# Fitting a minibinder to a HEPN AbiU2-like protein

The surface we are covering is mostly helical, with hydrophobic side chains set among charged and polar ones and a loop along one edge. It belongs to a HEPN AbiU2-like domain-containing protein from Pseudomonadota, possibly one domain of a longer chain.

Here is the target: MGTAREKVIDAVDVLNDIIGDLVAGTNVFREYRERYKAGTFSAEQLSAVQRMCFSHLALALCKLLEFWENYQKLVPDTFRQNLKNLNGTIRKRGAKDFRNKVAGHTWDKKLQRPLRQSEVMKMLELLLGAHADHFLNWVNDPAKNEYPNTVLSVVESLRDAIARQYEIAPTEILER

And here is our starting 70-residue minibinder: MSKKLTDKEIFEIVANKFVHKDYTKEEIKELIKQIKDKEVQEFLLEKLDKVTDPDDLGIGYMIGFLIPFD

This is the structural model for those sequences.
Amino acid sequence: MGTAREKVIDAVDVLNDIIGDLVAGTNVFREYRERYKAGTFSAEQLSAVQRMCFSHLALALCKLLEFWENYQKLVPDTFRQNLKNLNGTIRKRGAKDFRNKVAGHTWDKKLQRPLRQSEVMKMLELLLGAHADHFLNWVNDPAKNEYPNTVLSVVESLRDAIARQYEIAPTEILER
Amino acid sequence: MSKKLTDKEIFEIVANKFVHKDYTKEEIKELIKQIKDKEVQEFLLEKLDKVTDPDDLGIGYMIGFLIPFD
């Protein structure tokens, strides 16, 4: 009984962390792009912020894949198809490869060298698609964050549904 | 002394033009042709050729990701 409830609390906590990561990655990038347009940032500074934010978002998307692997029994039936579709899209965008070869490592173990610029560009194109704004809006779009339109909307709705179904109080999460 | 642009300088100019939406497709193409890294050049030219709507250009974001921090 207590072990099963602790697993539910862990699941809610994981979803809270993913929510924070998705919000931070998208909001920081949008803020700093505006600072670059306003002339308070150099191209090098924007490039560094882009690398930080897209790496962070790729990691957050991979955490959602891991959530399914570990907690799918807790996912309410009404969420299962949208979550499976979302995870399929995350895999198709190559988020795992981006995490492993670009975000997490400076050395590709299979190639025994760093990735070349063209290789990084191909992985980035797969992750972002033709336009980075479409990727950012797919993750978190303040105008369209209604379930199931964005990654953030799905994760927030899922967190709330699990917490409500198992009657998880906010104080139970904070004590941990 | 002739003003030959380094690949880094080209990346910076292109990224700036995309962010400010101050470009034509031909201006960007001529800048990309000057890139010395042929694998990067060929990739960017291929993507530019496929663009039919200026708002669909992701090239500026990809180039911004490649600008080294010096």
């Amino acid at each position: 009984m207590g072990t099963a409830r602790e697993k539910v609390i862990d699941a809610v906590d994981v979803l809270n962390d993913i929510i924070g990561d998705l919000v931070a990655g998208t909001n920081v990038f949008r803020e700093y792009r505006e600072r670059y347009k306003a002339g308070t940032f150099s191209a090098e500074q924007l490039s560094a912020v882009q690398r930080m934010c897209f790496s962070h978002l790729a990691l957050a998307l991979c955490k959602l894949l891991e959530f399914w692997e570990n907690y799918q029994k807790l996912v309410p039936d009404t969420f299962r198809q949208n979550l499976k579709n979302l995870n399929g899209t995350i895999r198709k965008r190559g988020a795992k490869d981006f995490r492993n070869k670009v975000a997490g490592h400076t050395w590709d173990k299979k190639l025994q060298r760093p990735l070349r610029q063209s290789e990084v560009m191909k992985m980035l194109e797969l992750l972002l698609g033709a336009h980075a704004d479409h990727f950012l809006n797919w993750v978190n779009d303040p105008a369209k964050n209604e379930y199931p339109n964005t990654v953030l909307s799905v994760v927030e709705s899922l967190r709330d549904a699990i917490a409500r179904q198992y009657e998880i109080a906010p104080t139970e999460i904070l004590e941990r | 002394m002739s003003k030959k642009l380094t690949d880094k300088e080209i990346f910076e100019i292109v990224a700036n033009k995309f962010v400010h939406k101050d470009y034509t497709k031909e201006e960007i193409k001529e800048l990309i042709k000057q890139i010395k890294d042929k694998e990067v050049q060929e990739f960017l030219l291929e993507k530019l050729d496929k663009v039919t709507d200026p708002d669909d250009l992701g090239i500026g974001y990809m180039i911004g990701f490649l600008i080294p921090f010096d």

Every structure and every verdict on binding is a computational prediction, untested by experiment. A script picks the mutations, always in the binder, and each candidate is built on and compared with the best design so far, the template.

## The first helix and the tail

We begin with A15Q and N16H. The binder's Ala15 only grazes the target's Tyr36, while Asn16 hydrogen-bonds to it. The binder bearing both is predicted to engage the target more tightly than the starting design does, and becomes the template. Gln15 reaches the target's Ala43, and His16 rests against Tyr36. Broader packing probably outweighs the lost hydrogen bond.

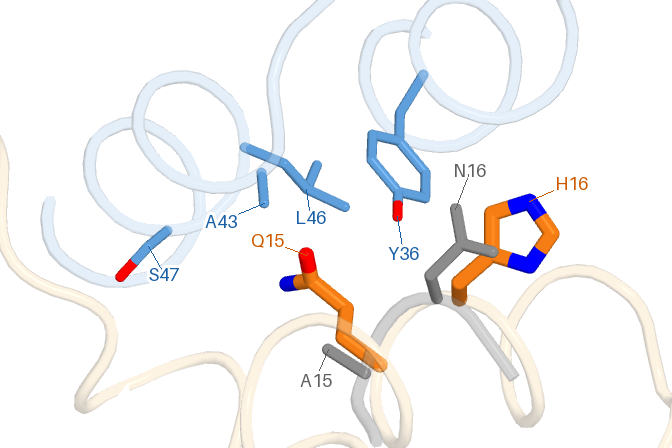
A15Q and N16H near the target's Tyr36 and Ala43, with old side chains in gray, new ones in orange and target residues in blue. In every panel, a dashed line is a polar contact in that particular model; the text counts only contacts that most of the models share.

Next come E12M, L66F and F69Q. The binder's Glu12 touches the target's Ala43, close to the like-charged Glu44. In the tail, Leu66 meets the target's Gln117, Val120 and Met121, and Phe69 meets Glu44, Gln45 and Ala48. Once these are introduced, the modelled interaction strengthens, and we keep them. Met12 holds on to Ala43 without the repulsion, Phe66 covers the same patch with a larger side chain, and Gln69 retains only Glu44. Charge relief and fuller packing may both help.

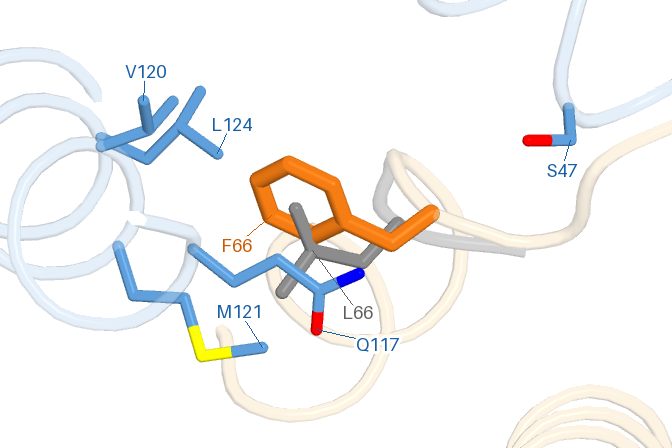
L66F beside the target's Gln117, Val120 and Met121.

## The fourth helix and its neighbours

Consider E39P, L57I and F65M. The binder's Glu39 bonds with the target's Arg116 and Ser118, and Leu57 pairs its backbone with Ala130. Phe65 sits in a target pocket lined by Gln50, Arg51, Phe98, Val102, Val120 and Leu124, its backbone bonded to Ser47 and Arg51. Checked in silico, this looks like a downgrade. The bonds at 39 and 57 vanish, and Met65 loses the Ser47 bond and part of the pocket. These losses plausibly add up.

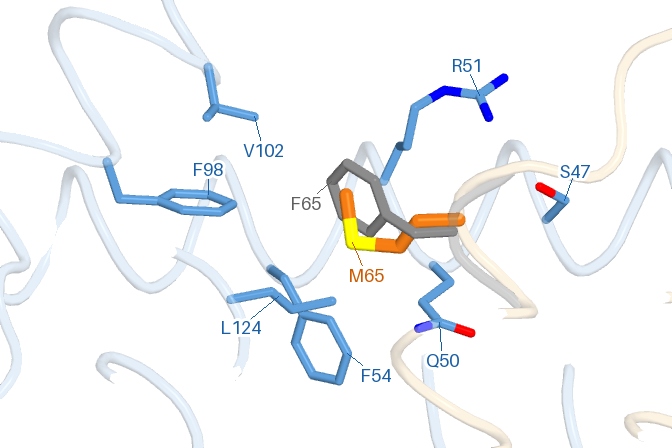
F65M among the target's Gln50, Arg51, Phe98 and Leu124.

Now take F11P, Y61R and F65Y. Besides Phe65 in its pocket, these replace Phe11, which touches the target's Met121, and Tyr61, which lies against the target's Phe29, Phe54 and Leu128 and hydrogen-bonds to Arg33, Gln50 and Asp133. This form is predicted to grip far less tightly. No reliable pose emerges, though proline could well disrupt the first helix.

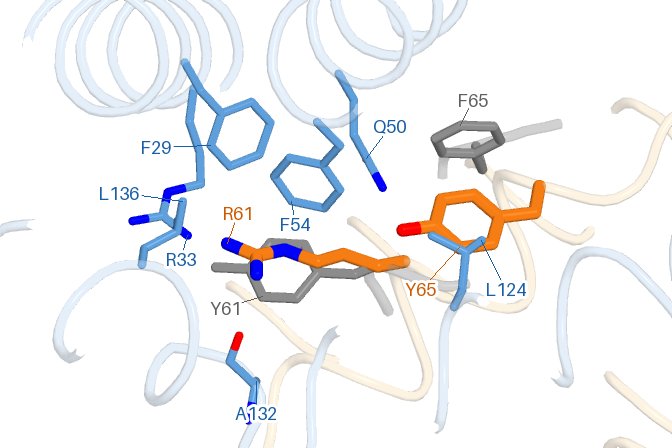
F65Y and Y61R overlaid on the template's pose, near the target's Phe29, Arg33 and Phe54.

Another candidate combines Y61R and F65Y with L57I, at the backbone link to the target's Ala130. The binder bearing these is expected to engage far less tightly than the template. Ile57 keeps that link. Arg61 forms a salt bridge with the target's Asp133 but brings positive charge close to Arg33, and Tyr65 loses the target's Val102 and Val120. Repulsion and an awkwardly placed hydroxyl are both suspects.

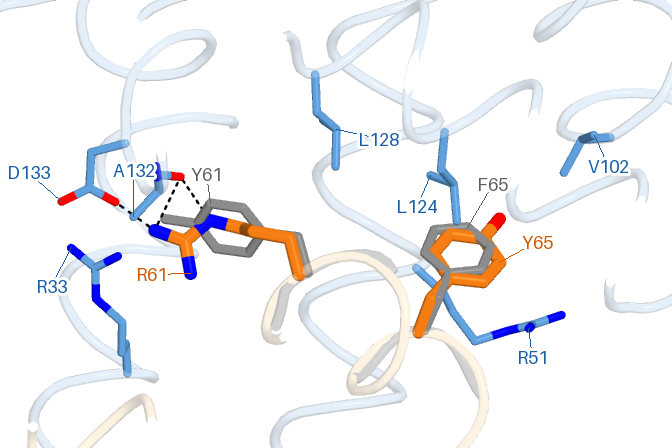
F65Y and Y61R with the target's Arg33, Val102, Leu124 and Asp133.

We turn to L57E, G58Q and P68Y. Leu57 has its backbone bond, Gly58 brushes the target loop from Ala130 to Ala132, and Pro68 skims the target's Glu44. With these introduced, the predicted interaction strengthens, giving a new template. Glu57 trades its backbone bond for a salt bridge with the target's Arg33, Gln58 hydrogen-bonds to the target backbone at Glu125 and Gly129, and Tyr68 leans on Arg51. Each finds a suitable partner, so the credit may be shared.

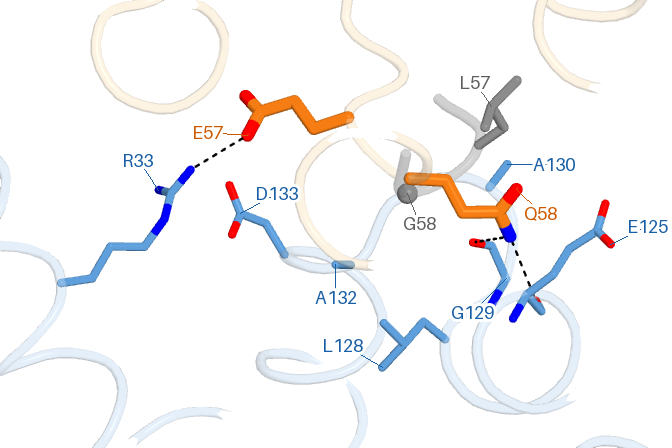
G58Q and L57E near the target's Arg33, Glu125 and Gly129.

## The pocket and the Met121 patch

F65W and F66W enlarge neighbouring rings, one in the pocket and one against the target's Gln117, Val120, Met121 and Leu124. In silico, this looks like a severe downgrade. The model cannot place the binder with confidence, perhaps because adjacent tryptophans need more room than there is.

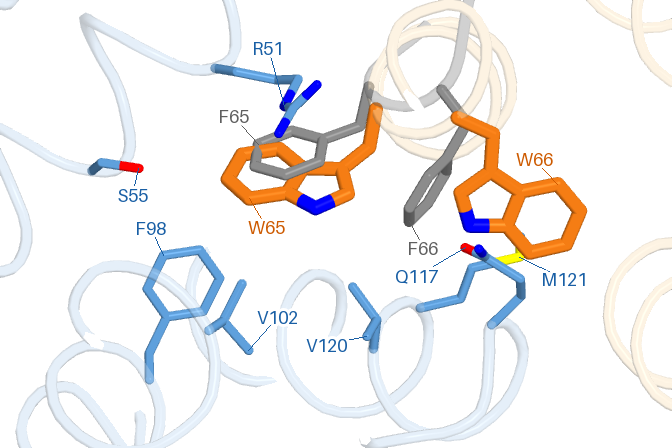
F65W and F66W near the target's Arg51, Phe98, Val120 and Met121.

What about F11L and D55E? The binder's Phe11 touches the target's Met121, and Asp55 has no lasting partner on the target. This form grips far less tightly in the prediction, with no dependable pose. The contacts do not explain so large an effect, and either residue might support the binder's own fold.

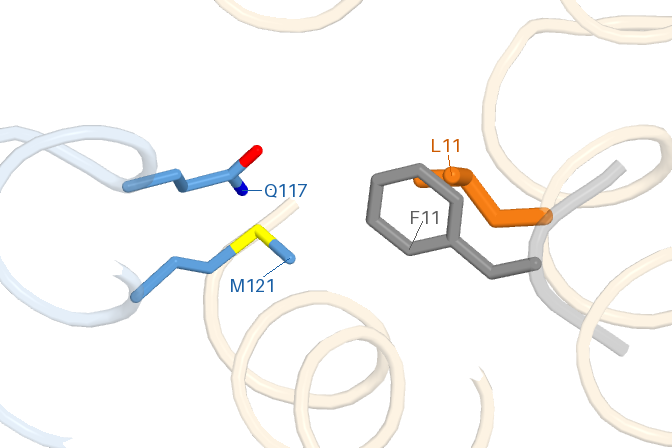
F11L near the target's Gln117 and Met121.

Then we have F18Y, Q58F and F65Y. The binder's Phe18 grazes the target's Arg33, Gln58 bonds to the target backbone, and Phe65 occupies the pocket. The binder bearing this trio engages far less tightly in the model. Tyr18 makes no stable contact, Phe58 touches the target's Glu125 without hydrogen bonding, and Tyr65 loses Val102, Val120 and the bond to Arg51. Losing polar anchors probably contributes.

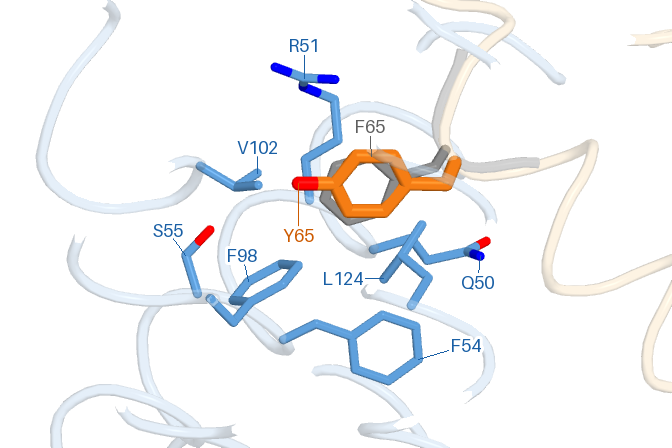
F65Y among the target's Arg51, Phe54, Phe98 and Leu124.

D55Y, I63R and Y68R follow. Asp55 has no regular target contact, Ile63 just reaches the target's Met121, and Tyr68 lies against Arg51. Once they are introduced, the computed interaction weakens sharply, and the pose is uncertain. Arginine at 68 could repel the target's Arg51, and a charge at 63 could unsettle the binder's own packing.

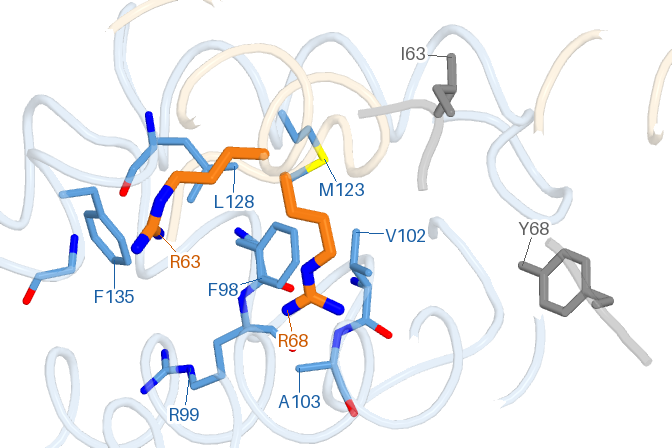
Y68R and I63R overlaid on the template's pose, with the target's Phe98, Val102 and Leu128.

Now V40I, F66L and Q69Y. The binder's Val40 meets the target's Gln117, Ser118 and Met121, Phe66 covers the adjoining patch, and Gln69 skims Glu44. Checked computationally, this looks like a wash, so the template stays. Ile40 loses Ser118 and Leu66 loses Val120 and Leu124, but Tyr69 settles against Glu44 and the binder's Ile67 gains a backbone bond to the target's Arg51. Gains and losses may cancel.

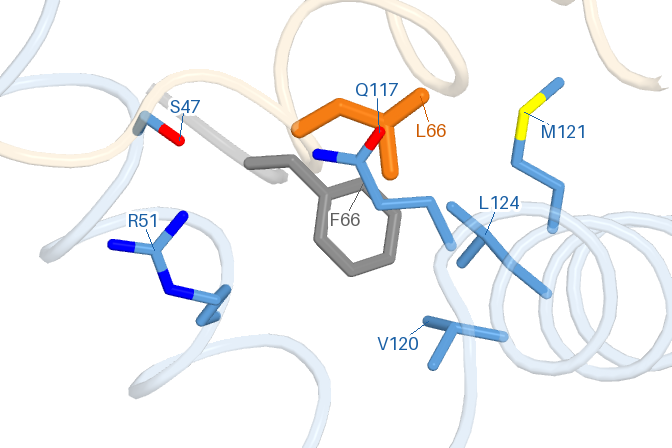
F66L beside the target's Gln117, Val120, Met121 and Leu124.

V40Q, Y61E and F65D put polar groups where the binder touches the target's Met121, Phe29 and pocket, respectively. This form is predicted to grip much less tightly and has no trustworthy pose. Burying carboxylates among hydrophobic side chains is a likely cost.

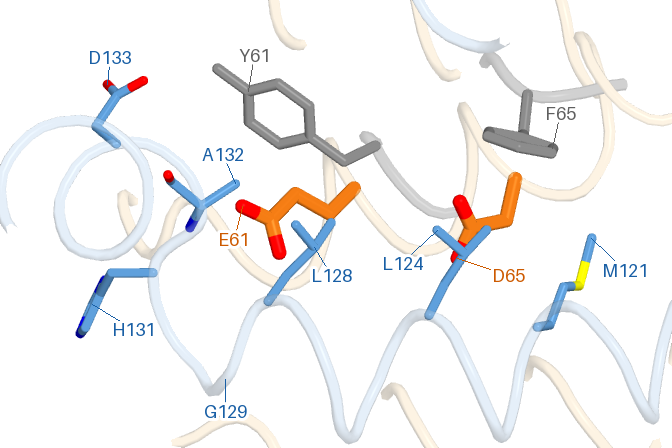
F65D and Y61E overlaid on the template's pose, near the target's Leu124, Leu128 and Asp133.

With Q58M, F66L and I67M, we alter Gln58's bonds to the target backbone, Phe66's patch, and Ile67, which touches the target's Ala43 and Glu44 and bonds through its backbone to Ser47. The binder bearing them is modelled to engage far less tightly, in no well-defined pose. F66L was tolerated in other company, so suspicion leans toward the methionines, one of which cannot reproduce Gln58's hydrogen bonds.

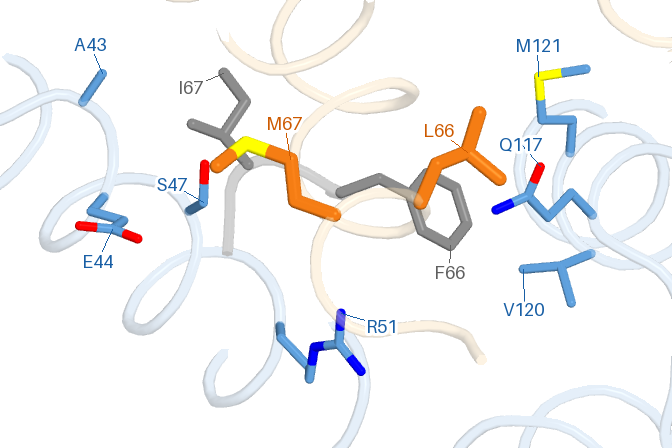
F66L and I67M near the target's Glu44, Ser47 and Met121.

## From Arg33 across to Ser118

Take D55F, Y61R and I63K. Asp55 lacks a steady partner and Ile63 hardly meets the target, whereas Tyr61 touches the target's Phe29, Phe54 and Leu128 and bonds to Arg33. Once these go in, the predicted interaction weakens greatly, leaving no credible pose. Arginine may again sit poorly near Arg33, but changes at 55 and 63 have accompanied such losses before.

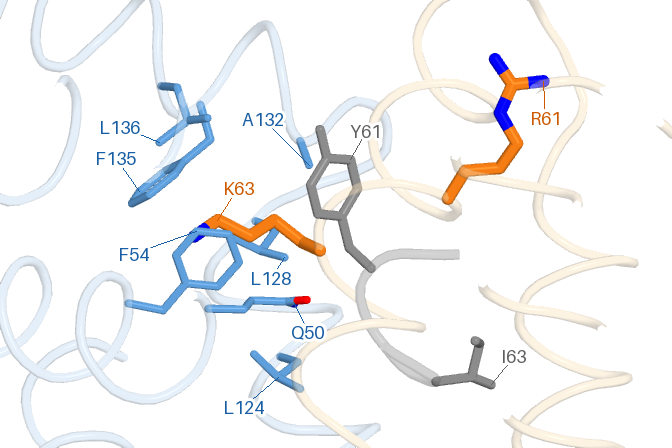
Y61R and I63K overlaid on the template's pose, near the target's Gln50, Phe54 and Leu128.

Next are K47R, Q58Y and F65P. The binder's Lys47 forms a salt bridge with the target's Glu125, Gln58 bonds to that residue's backbone, and Phe65 fills the pocket. In silico, it looks like a major downgrade. Arg47 keeps the bridge, and Tyr58 bonds to Glu125 but gives up the target backbone. Pro65 retains its backbone bonds with less packing, while Tyr61 loses its bond to the target's Gln50. Proline may distort this end of the helix.

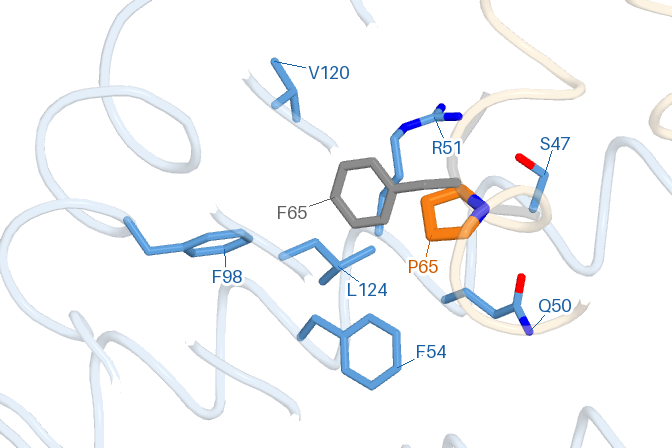
F65P among the target's Ser47, Gln50, Arg51 and Phe54.

E57Q, Q58D and F66V change the salt bridge to the target's Arg33, the bonds to the target backbone and the ring against Met121. This form is computed to grip less tightly. Gln57 offers Arg33 only a hydrogen bond, Asp58 merely brushes the target loop, and Val66 loses the target's Leu124. Weaker pairing and shorter reach probably combine.

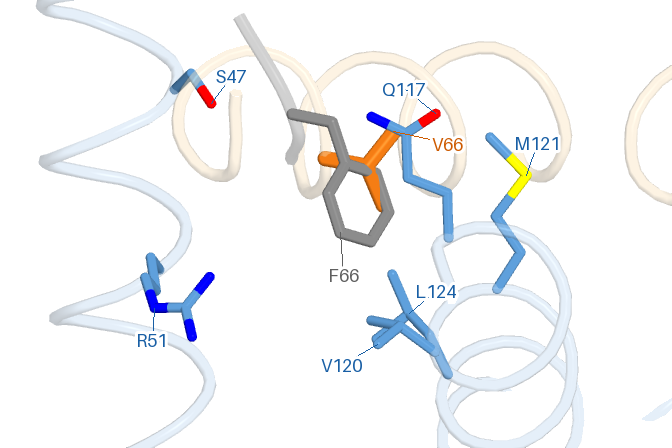
F66V beside the target's Gln117, Val120 and Met121.

Consider E39I, F65Y and Y68D. Glu39 bonds with the target's Arg116 and Ser118, Phe65 is in the pocket, and Tyr68 rests on Arg51. The binder bearing these is expected to engage much less tightly. Asp68 gains bonds to the target's Ser47 and Arg51, but Ile39 merely touches Ser118, and Tyr65 again loses Val102 and Val120. Tyrosine seems a poor fit here, though it is never tested alone.

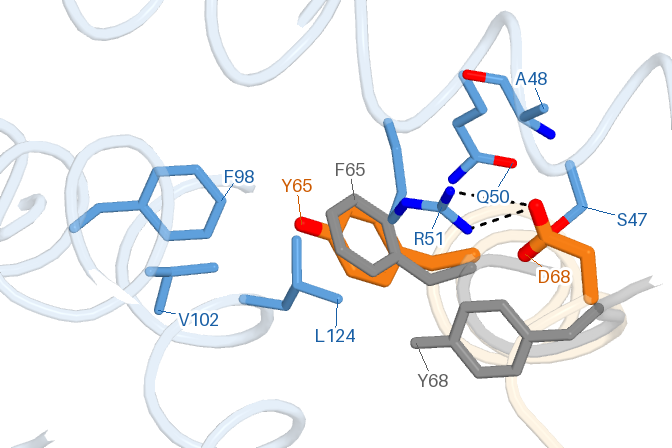
F65Y and Y68D near the target's Ser47, Ala48 and Arg51.

Now E39D, M62I and F65S. Glu39 has its bonds to the target's Arg116 and Ser118, Met62 touches Met121 and Glu125, and Phe65 fills the pocket. Once they are introduced, the predicted interaction strengthens, and this becomes the template. Asp39 only grazes Ser118, and Ile62 keeps the old partners. Ser65 gives up the pocket packing but preserves the backbone bonds and adds a hydrogen bond to the target's Gln50, while the binder's Phe66 gains a backbone bond to Ser47. A small, uncharged polar residue may let the backbone seat better, although nothing isolates its contribution.

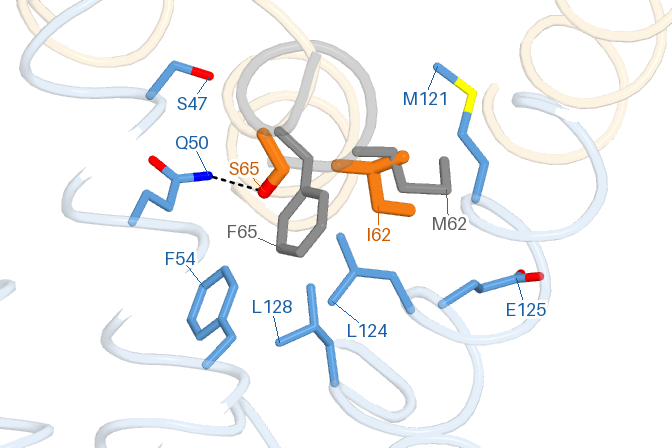
F65S and M62I near the target's Ser47, Gln50, Met121 and Glu125.

## What this surface wants

That candidate is the best overall, predicted to bind far better than the start, with a confidently modelled interface.

Its sequence is: MSKKLTDKEIFMIVQHKFVHKDYTKEEIKELIKQIKDKDVQEFLLEKLDKVTDPDDEQIGYIIGSFIYQD

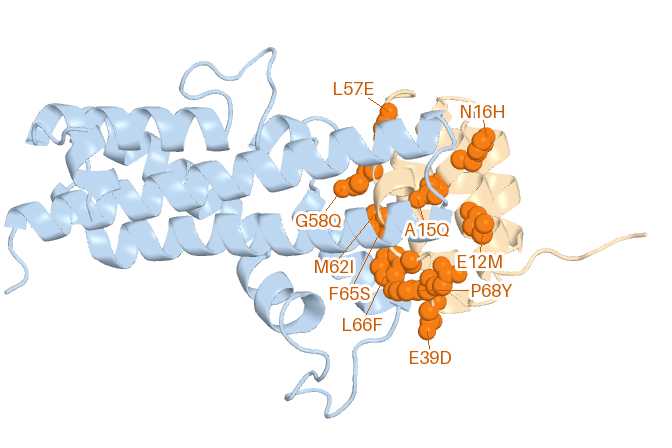
The final complex, with the target in pale blue, the binder in pale orange and side chains that differ from the start as orange spheres.

The predictions favor hydrophobic cover for the target's Met121, supplied by the binder's Phe11, Val40, Phe43, Ile62 and Phe66. They favor tyrosine at binder position 61, against the target's Phe29 and Phe54 and bonded to Arg33. Around these come matched polar partners: binder Glu57 for target Arg33, Lys8 for Glu44, Lys47 for Glu125, and Gln58 for the backbone at Glu125 and Gly129. Uncharged Met12 and Gln15 suit the target's Ala43, and Tyr68 suits Arg51.

The binder's backbone from 64 to 67 bonds to the target's Ser47 and Arg51, and filling the adjacent pocket appears optional. At position 65, phenylalanine and serine both appear in favored designs, while methionine, tyrosine, tryptophan, proline and aspartate appear only in disfavored ones.

The predictions also argue against charges at binder positions 61 and 63, and against replacing Phe11, Asp55 or Gln58. Because mutations always came in groups, these are preferences inferred from combinations.